# Side-chain chemistry at a minibinder interface with CbpM

An exposed β-strand presents a binder with two chemical tasks: satisfying backbone hydrogen-bonding groups and accommodating the side chains around them. On the chaperone modulatory protein CbpM from Alphaproteobacteria, those surroundings include hydrophobic strand residues and helices bearing both positive and negative charges. All structures and binding effects described here are computed, not measured.

Target sequence: MAAITHVFTIARVAELLGEDEDWLREISVEMEPEDGIISVYSIGDDYTPAFTDFGIDNLRQLVDIYKEDAKQLAAAPDKTKQRP

Starting minibinder, 93 residues: GARYRLLIGKENPFLSVRNLDDPDAPAIVINLAEEDPDSYGELYAFDREGMSEREALEEARDVLEEMRDNPEEFGVDEEVVERMIEAVEALLQ

Modelled complex:
């Protein structure tokens, strides 16, 4: 039985990382399957993201990037005054 | 044949069989727990190639039978896995 991979749902990953689940869901939208994310579909069109160990590492890196961007955005010149 | 991904819940009685070559095809799902997917926690993923849908379901049954025969190795409840096997066999009928 080759290619057995453990995957962890986003709720479990949020506990592991100590981060907010809804926020992780938002930032994970840009991850692709090759980054270690898969979708676990349920009946009725609901689904939850799940992550391999590689996916968790990549998600952690995204978390770091977004936290750094938030610090830089707070210090950056206005970028939202283009339109009324 | 196509590439298929089998997802089998470790702690929950869940199975998904998804055709990776046809993103418009709905996955075949068995979920005996009737719980929100967020409660699944941990799953096993198995990728197979060159299969028809029926062959993917038969492979899922074979994997579940191996888990039933080795429940401590996979950390599963034998009786729960047996119920999953019965559900897959119903789909194969």
């Amino acid at each position: 039985m080759a290619a057995i991979t453990h995957v962890f749902t986003i709720a479990r990953v949020a506990e592991l990382l100590g981060e907010d689940e809804d926020w992780l869901r938002e930032i994970s939208v840009e991850m692709e399957p090759e980054d270690g994310i898969i979708s676990v579909y349920s009946i009725g069109d609901d689904y939850t993201p799940a992550f391999t160990d590689f996916g968790i590492d990549n998600l952690r890196q995204l978390v770091d990037i977004y936290k750094e961007d938030a610090k830089q955005l707070a210090a950056a010149p206005d970028k939202t005054k283009q339109r009324p | 044949g196509a590439r298929y991904r089998l997802l089998i819940g470790k702690e929950n009685p869940f199975l998904s069989v998804r055709n990776l070559d046809d993103p418009d095809a709905p996955a075949i799902v068995i979920n005996l727990a009737e719980e929100d997917p967020d409660s699944y926690g941990e799953l096993y993923a198995f990728d197979r190639e060159g299969m028809s849908e029926r062959e993917a379901l038969e492979e899922a049954r074979d994997v579940l039978e191996e888990m039933r025969d080795n429940p401590e190795e996979f950390g599963v409840d034998e009786e729960v896995v047996e119920r999953m096997i019965e559900a897959v066999e119903a789909l194969l009928q």

In the starting model, binder G41, L43 and A45 pair backbone to backbone with target T9, V7 and T5. Other binder side chains cover the target's N-terminus and its stretch from I38 to S42. Each mutant is made from, and compared with, the best design so far.

## D38N

With D38N, predicted affinity is much higher. The original aspartate, in a binder loop, forms a salt bridge with target R25 but lies near the like charge of target E21. Asparagine gives up that bridge and hydrogen-bonds to target T9, E21, T48 and the backbone of A11. Binder E42 also gains a salt bridge with target R12. A neutral amide both donates and accepts hydrogen bonds, which probably turns repulsion from E21 into attraction. The mutation is carried forward.

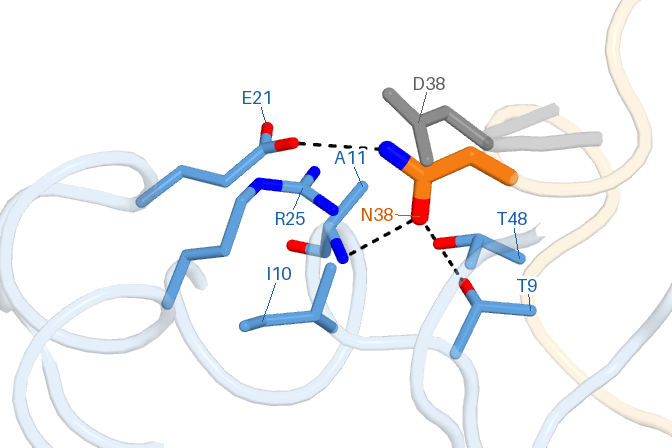
D38N near target T9, A11, E21, R25 and T48, with the old side chain gray, the new one orange and target residues blue. Each close-up shows one of several predicted models, with close polar atoms joined by dashes; the text follows the consensus of the predictions, so the two can differ.

## G9A/E66Y

The pair G9A/E66Y is predicted to be advantageous. Binder position 9, in the first strand, has no lasting target contact as either residue. Position 66, in the first helix, rests against target M1 before and after, while binder E42 loses its close packing with target R12. An aromatic ring may suit methionine better than a carboxylate does, but neither mutation is tested alone. Both join D38N in the best design so far.

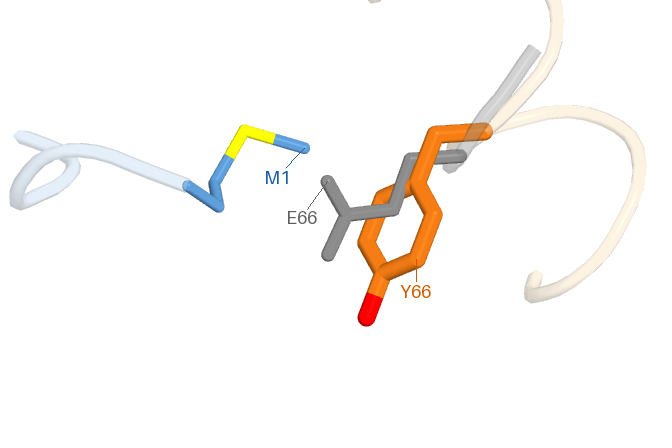
E66Y beside target M1.

## N38S

N38S is inferior by the score. Serine retains the backbone hydrogen bond to target T9 and still touches T48, but loses the bonds to A11, E21 and T48. It seems too short to span these partners, and asparagine stays.

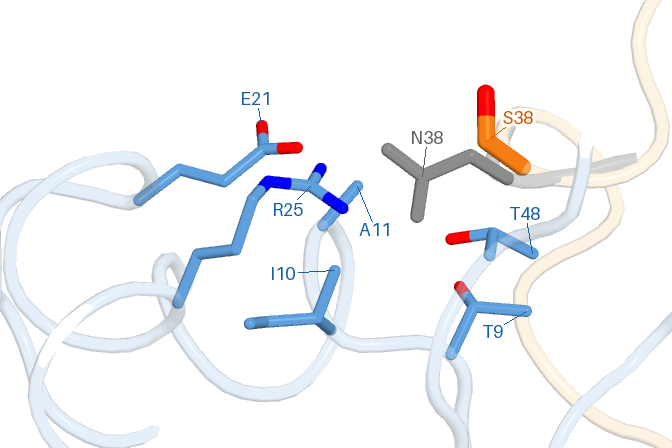
N38S with target T9, A11, E21 and T48.

## E11G/N38S

Combining E11G with N38S lowers predicted affinity. Binder loop residue E11, initially paired with target R12, has no persistent contact by this stage, and glycine makes none either. Serine loses the same bonds as before, which could suffice to explain the decline.

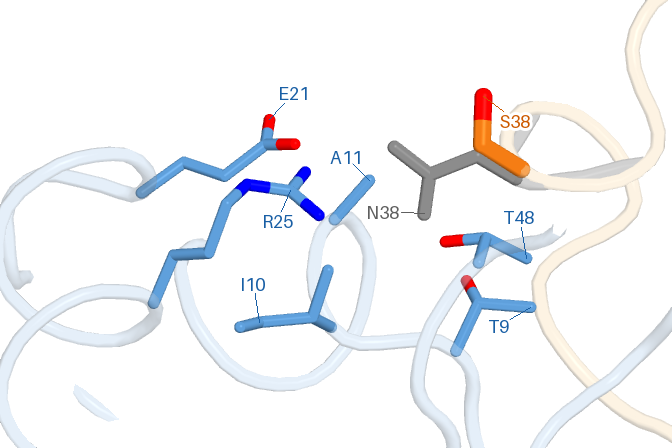
N38S in the double mutant, near target T9, A11, E21 and T48.

## N38P

N38P is predicted to be severely damaging. The asparagine's hydrogen bonds vanish, and proline only grazes target T9 and T48. Its ring offers no hydrogen-bond donor and may also distort the loop.

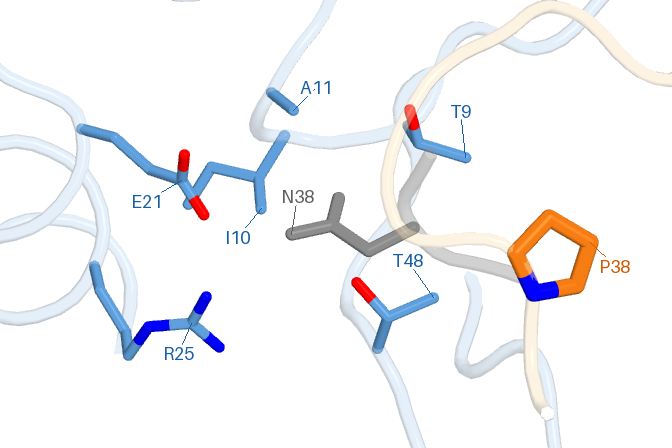
N38P alongside target T9, A11, E21 and T48.

## G41D/F74Y

For G41D/F74Y, predicted affinity is far lower. At binder loop position 41, aspartate preserves backbone pairing with target T9 and reaches R12, but a further hydrogen bond to T9 disappears. Tyrosine at loop position 74 meets target I4 as phenylalanine does. The contacts suggest that a side chain fits poorly at 41, although the two effects cannot be separated.

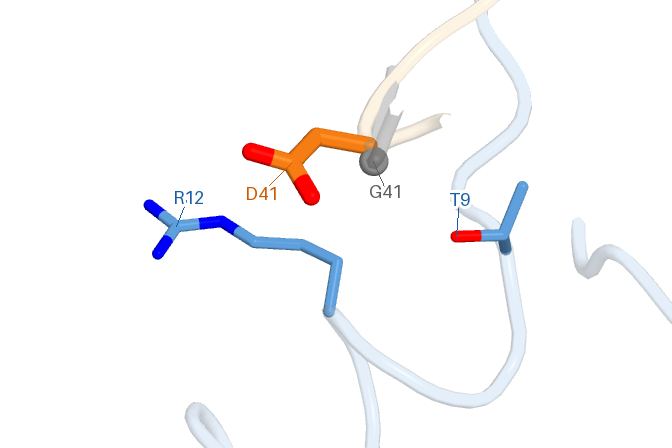
G41D beside target T9 and R12.

## R5E

The charge reversal R5E is far inferior by the score. Arginine in the binder's first strand lies against target I38, whereas glutamate only brushes I38 and S39. Binder N38 also loses its hold on target A11, though binder R48 gains contact with target A2. Arginine's long aliphatic stem may matter here, since it has no salt bridge with the target to lose.

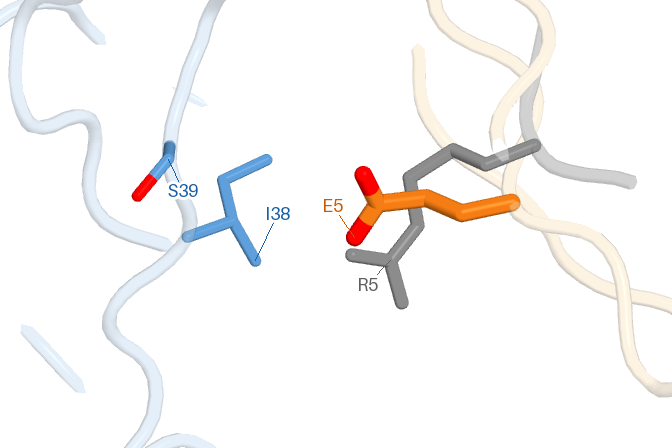
R5E near target I38 and S39.

## G41V/F74W

Together, G41V and F74W sharply lower predicted affinity. The original binder residues engage target T9 and I4, respectively, but the mutant cannot be placed reliably on the target. Branched valine could disturb backbone pairing, or tryptophan could be too bulky.

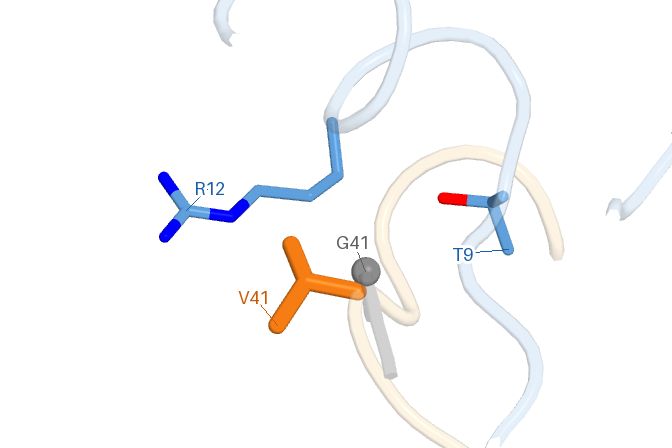
G41V with target T9 and R12.

## P37T

P37T is predicted to be highly damaging. The binder's loop proline sits against target S42, while threonine makes only glancing contact with T9, S42 and T48. Neighbouring binder N38 stops packing against target A11, suggesting that proline's rigidity helps to position it.

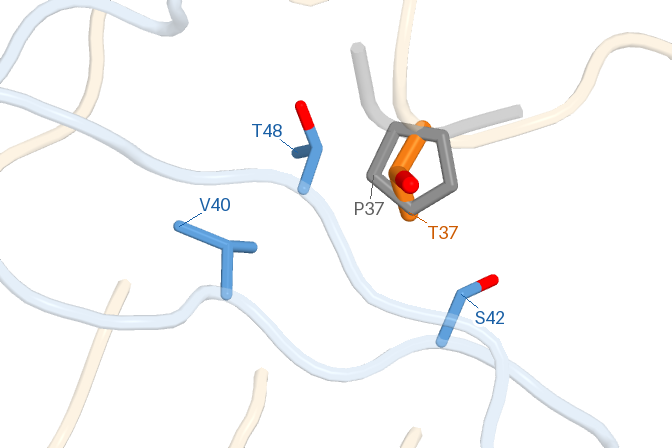
P37T among target V40, S42 and T48.

## G41L/D47Y

By the score, G41L/D47Y is greatly inferior. Binder G41 normally bonds to target T9, whereas D47, in the fourth strand, has no regular partner. The mutant's binding geometry is too uncertain to interpret. Loss of glycine is again a plausible cause, but it is not isolated.

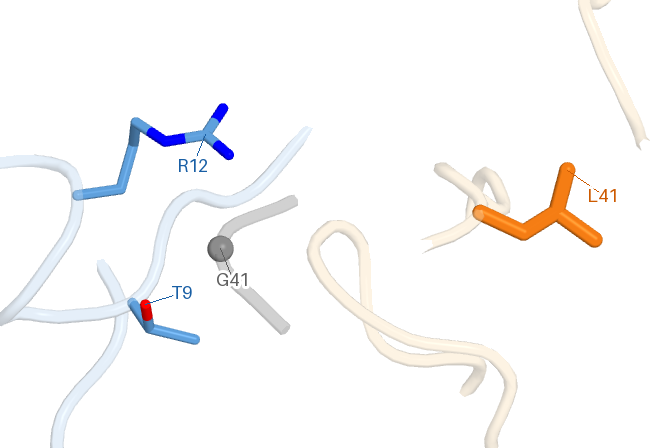
G41L near target T9 and R12, with the mutant laid onto the earlier design's pose.

## P37N

Predicted affinity is much lower with P37N. The new side chain contacts target T48 instead of S42, and binder N38 loses its hydrogen bonds to target T9 and A11. As with threonine, the disturbance spreads next door, consistent with proline shaping the loop.

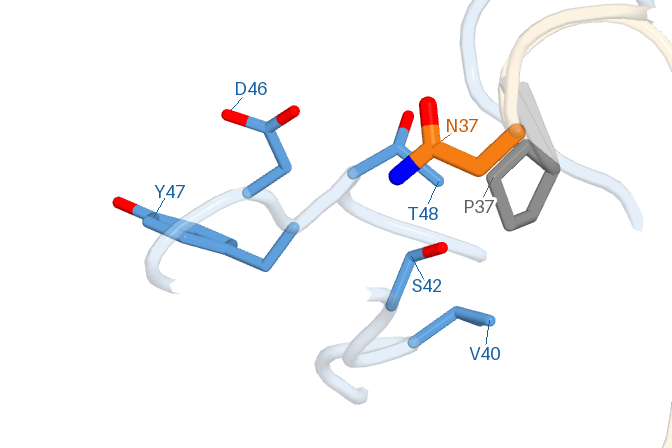
P37N with target V40, S42, D46, Y47 and T48.

## R18G/E42R

R18G/E42R is predicted to be very damaging. Before mutation, R18 in the binder's second strand leans on target Y41, and E42 in its fourth hydrogen-bonds to target H6 and touches F8. Afterwards, no dependable arrangement of the complex emerges. Lost packing, a more flexible strand and reversed charge could each contribute.

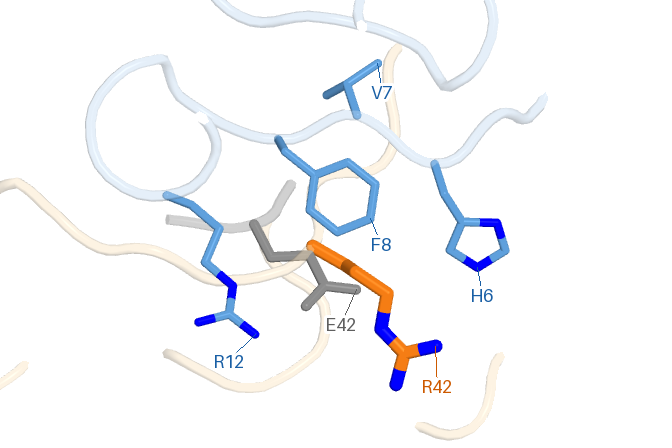
E42R near target H6, V7, F8 and R12.

## E42K

On its own, E42K gives far lower predicted affinity. Lysine lies against target H6 and F8 but lacks glutamate's hydrogen bond to H6, and a new contact between binder V29 and target Y41 does not compensate. The position probably needs an acceptor, and nearby target R12 may disfavor a positive charge.

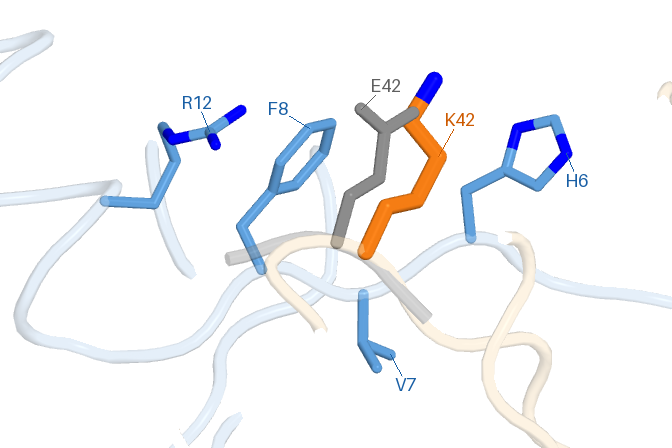
E42K beside target H6, V7, F8 and R12.

## N38D

The reversion N38D is markedly inferior by the score. Aspartate bonds to target T9 and T48 and recovers the salt bridge with R25, but loses A11 and again faces E21. The bridge apparently cannot repay the repulsion and the missing amide donor.

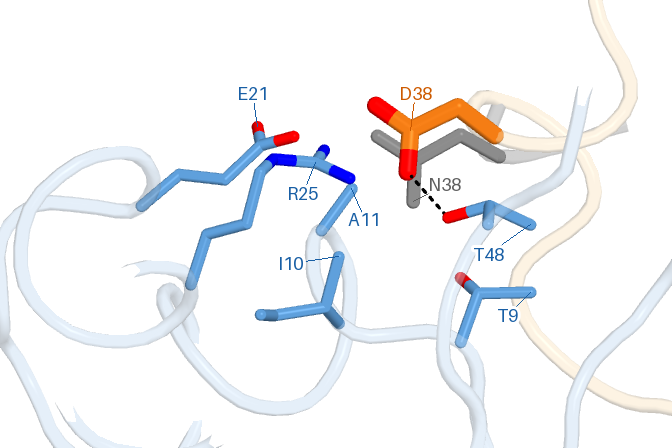
N38D among target T9, A11, E21, R25 and T48.

## F14D

F14D lowers predicted affinity. Phenylalanine in the binder's second strand covers target V40, while aspartate finds no stable partner. Binder N31 gains a hydrogen bond to target S42, but the lost hydrophobic contact seems to outweigh it.

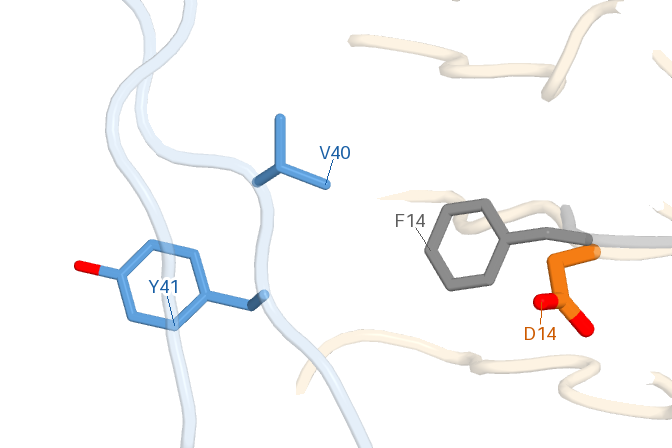
F14D near target V40 and Y41.

## L43R

L43R is predicted to be strongly damaging. Leucine in the binder's fourth strand meets target V7 through both backbone pairing and side-chain contact. The mutant yields no trustworthy bound structure, possibly because this hydrophobic position cannot house a long, charged group.

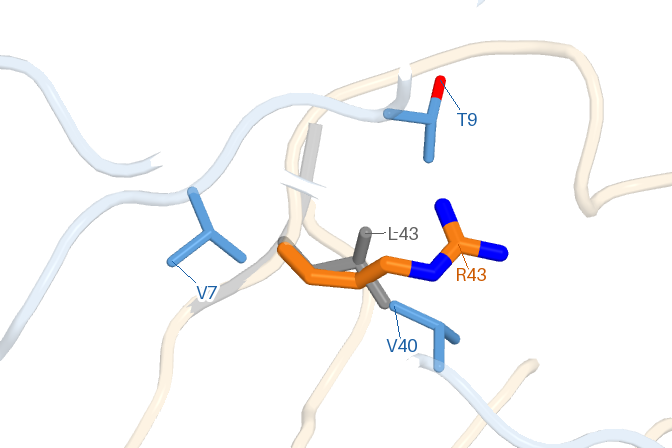
L43R near target V7, T9 and V40, with the mutant laid onto the earlier design's pose.

## N38R

With N38R, predicted affinity is far lower. Arginine forms a salt bridge with target E21 but approaches the like charge of R25, and the bonds to T9, A11 and T48 are lost. This mirrors aspartate: either charge appears to attract one target residue while repelling the other.

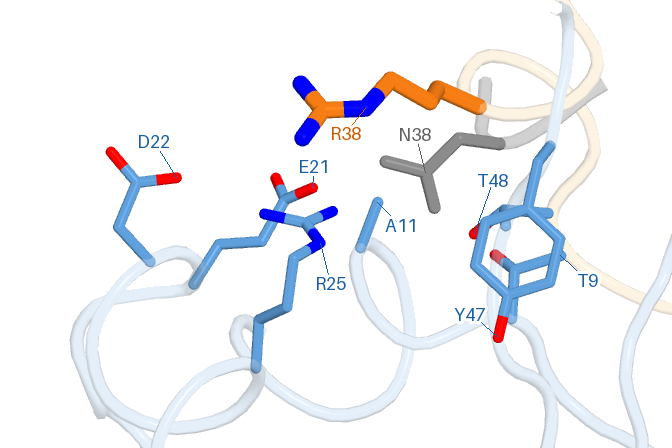
N38R with target T9, A11, E21, R25 and T48.

## G9A/D38N/E66Y

The best design overall carries G9A/D38N/E66Y. Its predicted affinity is much higher than that of the starting design, and its interface is modelled with confidence.

Final sequence: GARYRLLIAKENPFLSVRNLDDPDAPAIVINLAEEDPNSYGELYAFDREGMSEREALEEARDVLEYMRDNPEEFGVDEEVVERMIEAVEALLQ

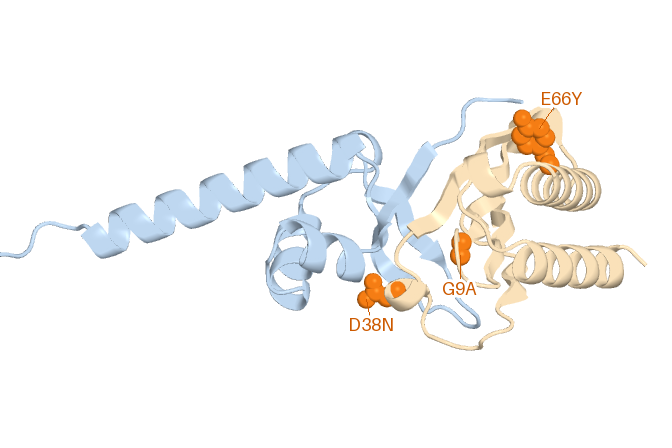
The final complex, with the target pale blue, the binder pale orange and the G9A/D38N/E66Y side chains as orange spheres.

The predictions favor a binder that pairs its backbone with target T5, V7 and T9 and places a neutral amide, N38, near target E21 and R25. Around that core they favor a rigid proline at binder position 37, a hydrogen-bond-accepting glutamate at 42 and a hydrophobic leucine at 43. The binder's long R5 and aromatic F14 cover target I38 and V40. Support for binder G41, R18, F74, A9 and Y66 comes only from double mutants, although every mutant that replaces G41 fares much worse.

The predictions disfavor either charge, serine or proline at binder position 38, replacement of P37 with a small polar residue, positive charge at 42 or 43, and acidic side chains at 5 or 14.